The target is phytanoyl-CoA dioxygenase: MEFPIFQVSLQHYSIRNWEEKKKPLLDKIPTGDYTDFMAYQRDLAVPPYLDELSDCVEEEIAHFQQSYPCPVVITNAWTETARQYDYHPVHQHGATGFSAILYLKFSPQCHEATKFYSPFNDPATGDLLEYQPFVKEGDLVIFPSYLLHEGPMNKSKEERTIVSFNIMGEDSFNAYNAGAQR

The starting binder is a nanobody: EVQLVESGGGLVQPGGSLRLSCAASGVKGIPFVMGWFRQAPGKGREFVATHFNVLLSSRTNYADSVKGRFTISRDNAGNSVYLQMNSLRAEDTAVYYCLFASLGPGPSSFFYGYWGQGTQVTVSS

The nanobody covers the target's loop around L44, its strand from V73 to N76, and helical residues including S54, E170 and F173. All structures and binding outcomes here are predictions from modelled complexes, not measurements. Numbering is sequential along each chain, with no antibody scheme, and edited residues always belong to the binder.

## Candidate 1: CDR2

If you try L55->F/R59->P, what predicted outcome would you anticipate? A decline. L55 rests against target L50, S54 and I74, while R59 forms a salt bridge with target E170. The variant has no reliable pose. Proline removes the charge and constrains the backbone, though the bulkier phenylalanine may share the blame.

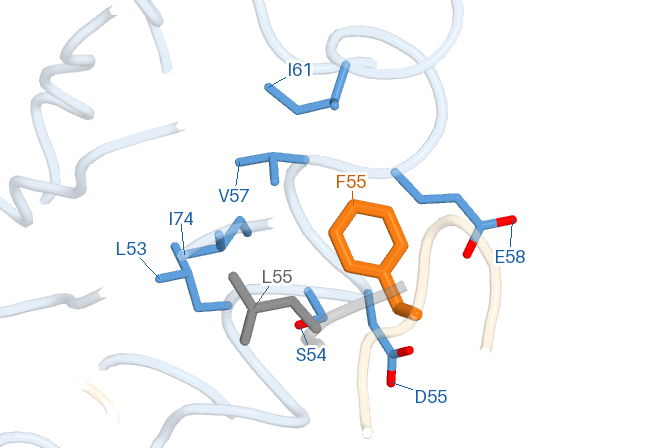
L55->F near target S54, E58 and I74, with the old side chain gray, the new one orange and target residues blue. These views use one predicted model apiece and draw its polar contacts as dashes; only those that persist from model to model count as bonds in the text.

## Candidate 2: CDR2 and CDR3

True or false: L55->I/Y114->I is predicted to favor binding. False; binding looks unaffected. I55 keeps target S54 but loses L50 and I74. I114 still meets target L44 but cannot make tyrosine's hydrogen bond to the target's R42 backbone. Those contacts seem dispensable here. The starting design stays.

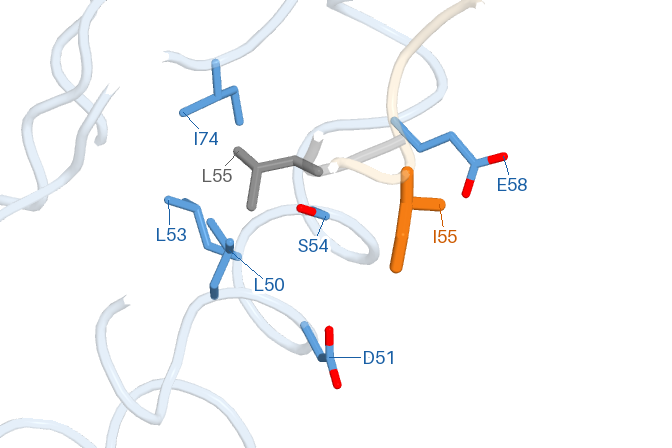
L55->I near target L50, S54 and I74.

## Candidate 3: CDR1 and CDR3

Is G29->I/G104->Y predicted to improve on the running best? No, it is a step backward. The glycines only graze target L44 and T75, respectively, yet replacing them leaves no dependable pose. The loops may need glycine's small size or flexibility.

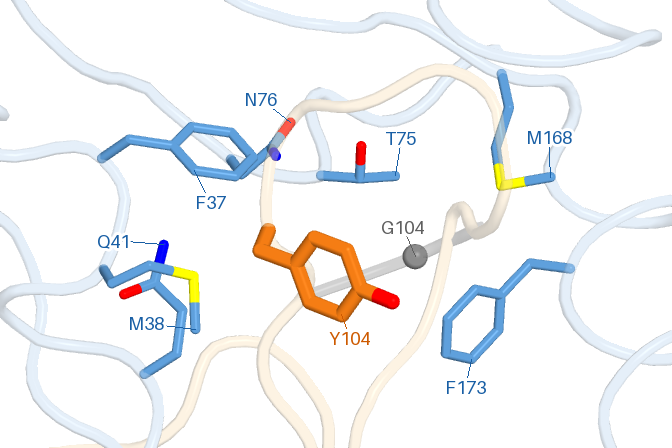
G104->Y laid onto the earlier pose, near target Q41, T75 and N76.

## Candidate 4: CDR1 and CDR2

Would one expect G29->L/F52->R to bind less well than the running best? Yes, weaker binding is expected. G29 skims target L44, and F52 lies against target V73, E170 and F173. The variant's placement is uncertain. Arginine could in principle pair with E170, but probably suits the greasy neighbors poorly.

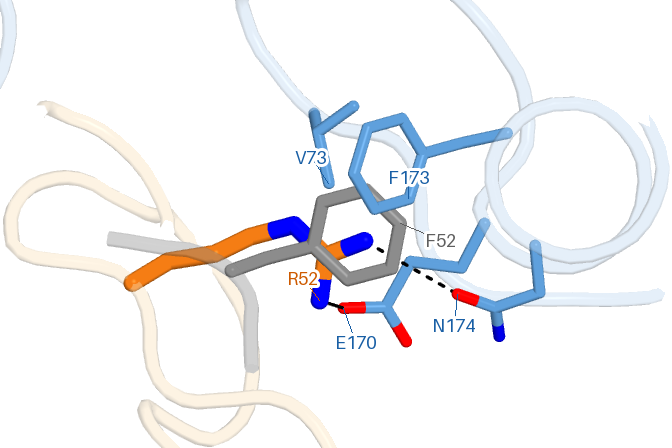
F52->R near target V73, E170 and F173.

## Candidate 5: positions 52 and 107

Does F52->H/P107->Q improve predicted affinity? No, it drops, and no clear pose emerges. Histidine offers target V73 and F173 a smaller, more polar ring. P107 only brushes target Q92 and H93, but its rigidity may help shape CDR3.

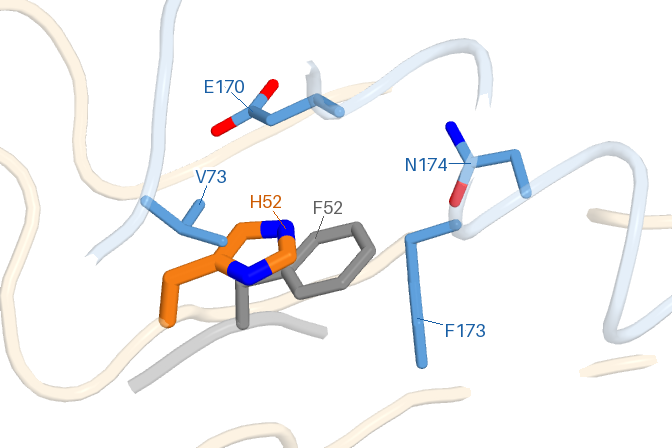
F52->H near target V73, E170 and F173.

## Candidate 6: positions 55 and 59

What's the verdict on L55->I/R59->K? Unfavorable, with weaker predicted binding and no trustworthy pose. I55 was tolerated in candidate 2, so suspicion falls on lysine. It keeps the charge but may not reproduce arginine's reach and hydrogen bonding toward target E170.

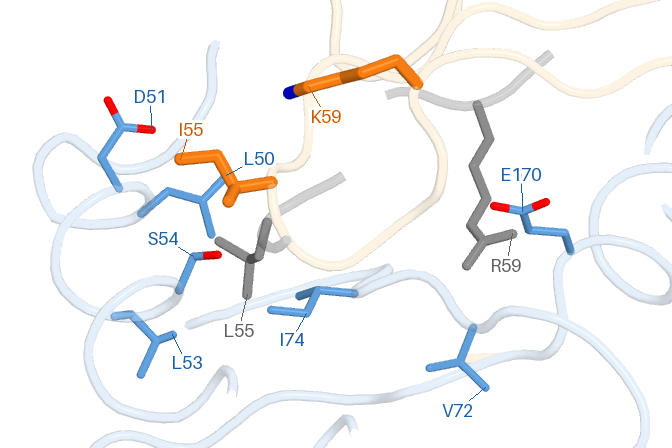
L55->I/R59->K near target S54, I74 and E170.

## Candidate 7: positions 32 and 105

What would you expect F32->I/P105->A to do to modelled binding? Improve it. F32 touches target V46, L50 and I74 through N76, whereas I32 only grazes I74 and T75. Position 105 trades a faint contact with target H93 for one with N76, and binder W115 gains target N177. These contacts hardly explain the gain; perhaps the loops settle more easily. This becomes the running best.

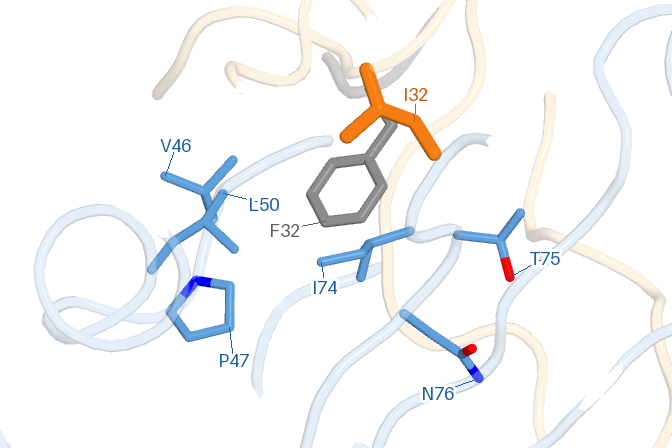
F32->I near target V46, I74 and T75.

## Candidate 8: CDR3

True or false: S109->I/F110->P favors predicted binding. True. Slight contacts with target T96, M168 and Y176 give way to I109 brushing target N76 and a hydrogen bond from P110's backbone to target T75. Binder G29 also gains a backbone bond with target L44. Proline may steady a useful loop shape. Both edits carry forward.

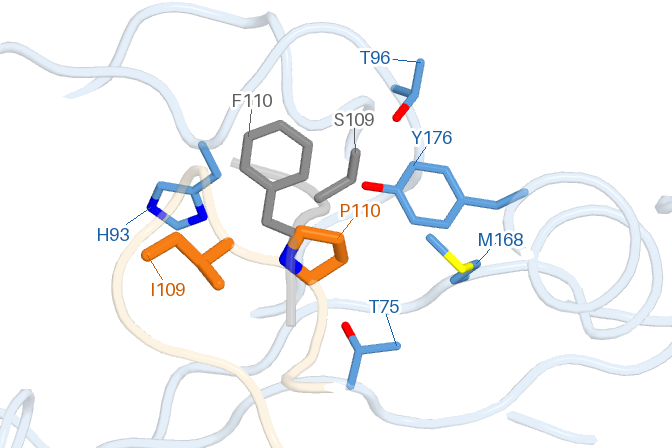
S109->I/F110->P near target T75, T96, M168 and Y176.

## Candidate 9: positions 52 and 106

Is F52->V/G106->W a predicted improvement on the running best? No, it is a large step backward, with no reliable pose. Valine likely cannot span target V73 and F173 as the ring does. Tryptophan may also crowd the spot where G106's backbone hydrogen-bonds to target N76.

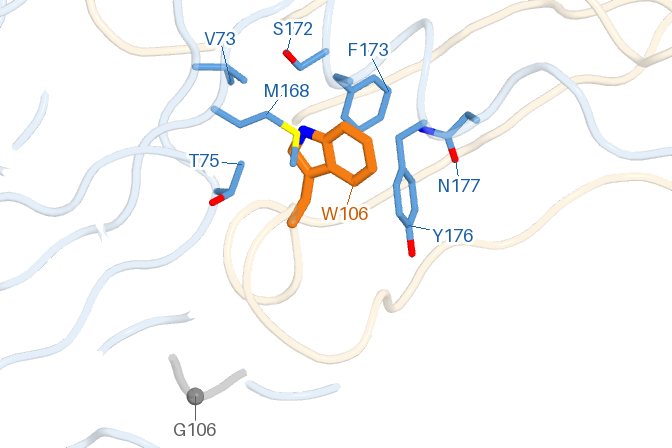
G106->W laid onto the earlier pose, near target T75, M168 and F173.

## Candidate 10: positions 55 and 101

Should we expect L55->N/A101->G to bind less well? Yes, weaker binding is predicted. N55 leaves target S54 and I74 for V73 and a hydrogen bond with E170. G101 loses alanine's contact with target F173, and binder G29 and G104 lose backbone bonds to target L44 and T75. The new polar contact apparently cannot compensate.

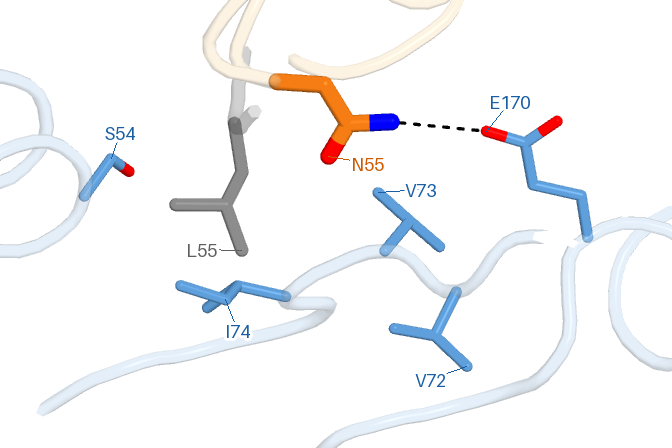
L55->N near target S54, V73, I74 and E170.

## Candidate 11: positions 28 and 109

Does K28->V/I109->Y raise computed affinity? No, it falls. V28 keeps the backbone bond with target D43 but loses the salt bridge. Y109 reaches target F37 and hydrogen-bonds to target H93, far more than isoleucine manages. However, the backbone bonds of binder G29 and G104 vanish again, suggesting that loop placement outweighs extra contact.

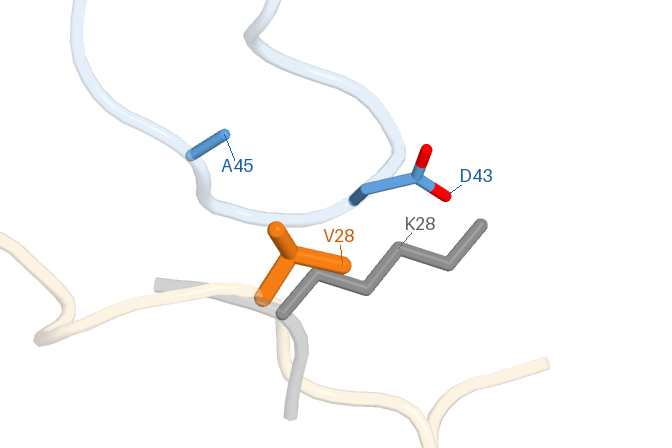
K28->V near target D43 and A45.

## Candidate 12: positions 50 and 59

How does T50->Q/R59->L fare? Very unfavorably, with much weaker predicted binding and no settled pose. T50 hydrogen-bonds to target N174, and R59 touches target P71 and pairs with E170. Glutamine may be too long for the first job, and leucine has no charge for the second.

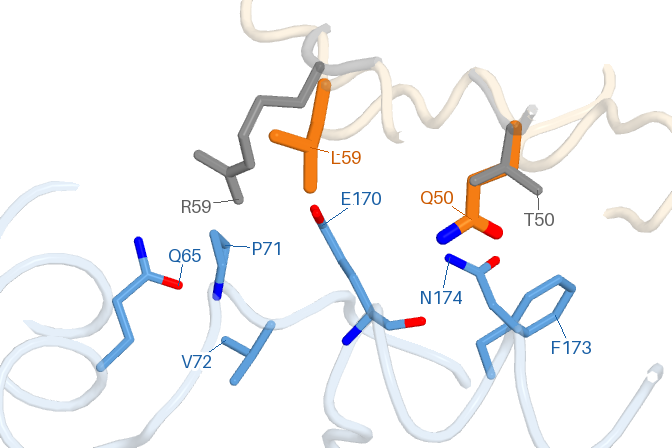
T50->Q/R59->L laid onto the earlier pose, near target P71, E170 and N174.

## Candidate 13: positions 55 and 103

If you try L55->Q/L103->Q, what prediction would you anticipate? A decline. Q55 loses target I74 and only skims S54 and D55. Q103 gains target Y40 and a hydrogen bond to the A77 backbone, but gives up L50 and T75. Polar amides seem a poor exchange for this hydrophobic packing.

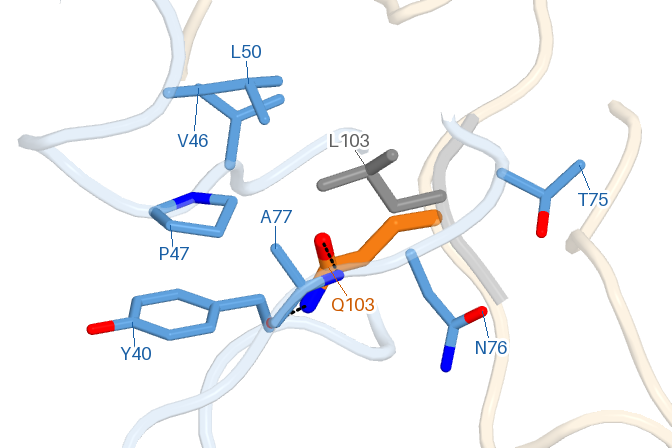
L103->Q near target Y40, P47, N76 and A77.

## Candidate 14: positions 33 and 106

True or false: V33->L/G106->T would favor modelled binding. False; it strongly disfavors it, leaving the pose unresolved. V33 sits against target F173, and G106 bonds to target N76 through its backbone. Both replacements add bulk where there may be little room.

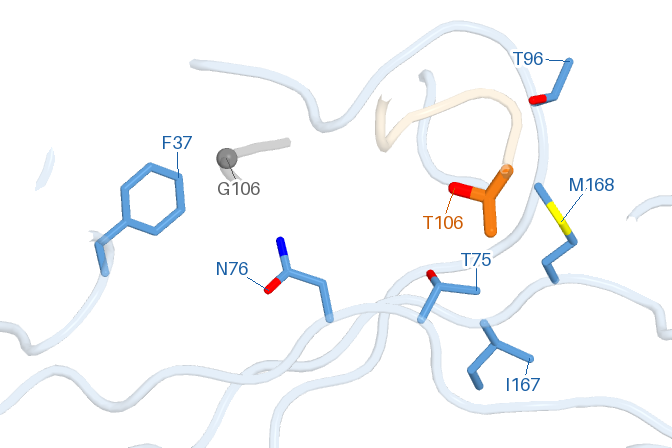
G106->T laid onto the earlier pose, near target T75, N76 and M168.

## Candidate 15: positions 26 and 109

Is G26->R/I109->H predicted to beat the running best? No, they are roughly equal. Like glycine, R26 merely brushes target D43, while H109 trades a faint touch of target N76 for no lasting contact. Binder K28 loses its hold on D43, so that salt bridge appears optional. Neither edit is kept.

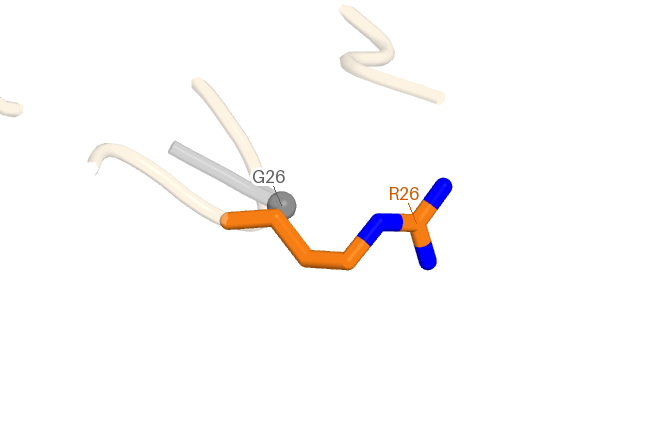
G26->R with the old binder laid onto the new pose, and no target residue close enough to draw.

## Candidate 16: positions 30 and 102

Would one expect I30->W/S102->F to bind less well? No, better binding is expected. W30, like isoleucine, only grazes target L44 and V46. F102 meets target L44 as serine does, but with a broad nonpolar face that plausibly suits leucine better. Binder Y112 joins it there, and G106 gains a backbone bond with target F37. Both edits enter the running best.

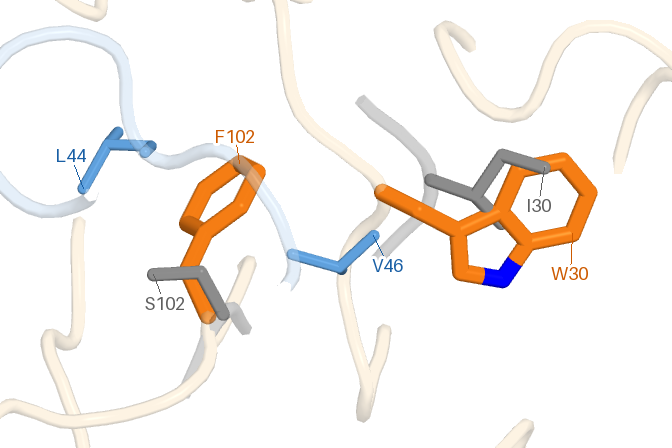
I30->W/S102->F near target L44 and V46.

## Candidate 17: positions 103 and 110

Does L103->A/P110->F improve predicted affinity? Yes, it does. A103 loosens leucine's contact with target V46 and T75. F110 keeps the backbone bond to T75 and now lies against target T75, H93 and N166, while binder P107 gains target H91. The starting phenylalanine made only slight contact, so intervening edits may have repositioned the loop. Both edits stay.

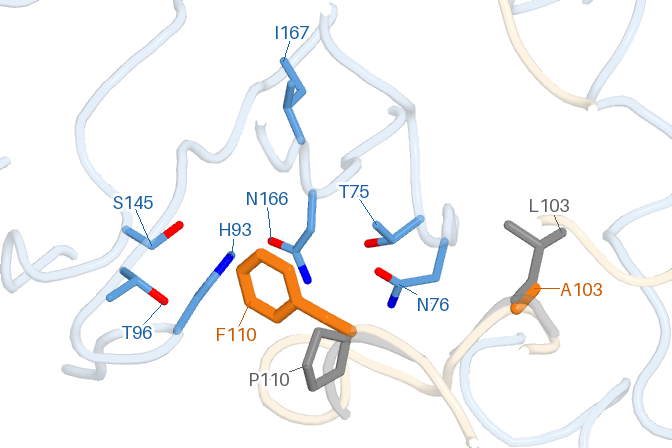
L103->A/P110->F near target T75, H93 and N166.

## What this target wants

Candidate 17 is the best overall, with a confidently modelled interface and far better predicted binding than the start. Its net edits are I30->W/F32->I/S102->F/L103->A/P105->A/S109->I.

Its sequence is: EVQLVESGGGLVQPGGSLRLSCAASGVKGWPIVMGWFRQAPGKGREFVATHFNVLLSSRTNYADSVKGRFTISRDNAGNSVYLQMNSLRAEDTAVYYCLFAFAGAGPSIFFYGYWGQGTQVTVSS

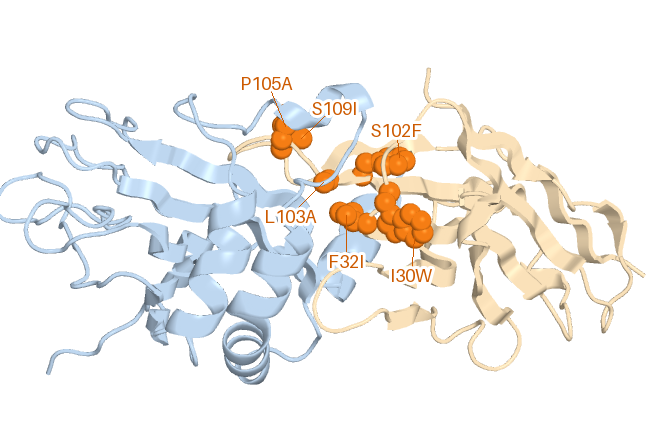
The final complex, with the target pale blue, the binder pale orange and side chains that differ from the start as orange spheres.

Because edits came in pairs, single-position preferences are inferences. In CDR2, the predictions favor small, polar T50 for target N174, aromatic F52 for target V73 and F173, aliphatic L55 for target I74, and R59 for target E170. Compact binder V33 and A101 also meet F173.

In CDR3, they favor nonpolar F102 against target L44 and, in the final loop, small A103 with aromatic F110 beside target T75. Binder G29, G104 and G106 all hydrogen-bond through their backbones and look best left as glycine.

The predictions discourage enlarging those glycines, replacing F52 or R59, and putting polar amides at position 55. Extra side-chain contact seems a poor bargain when it costs the loops their backbone bonds.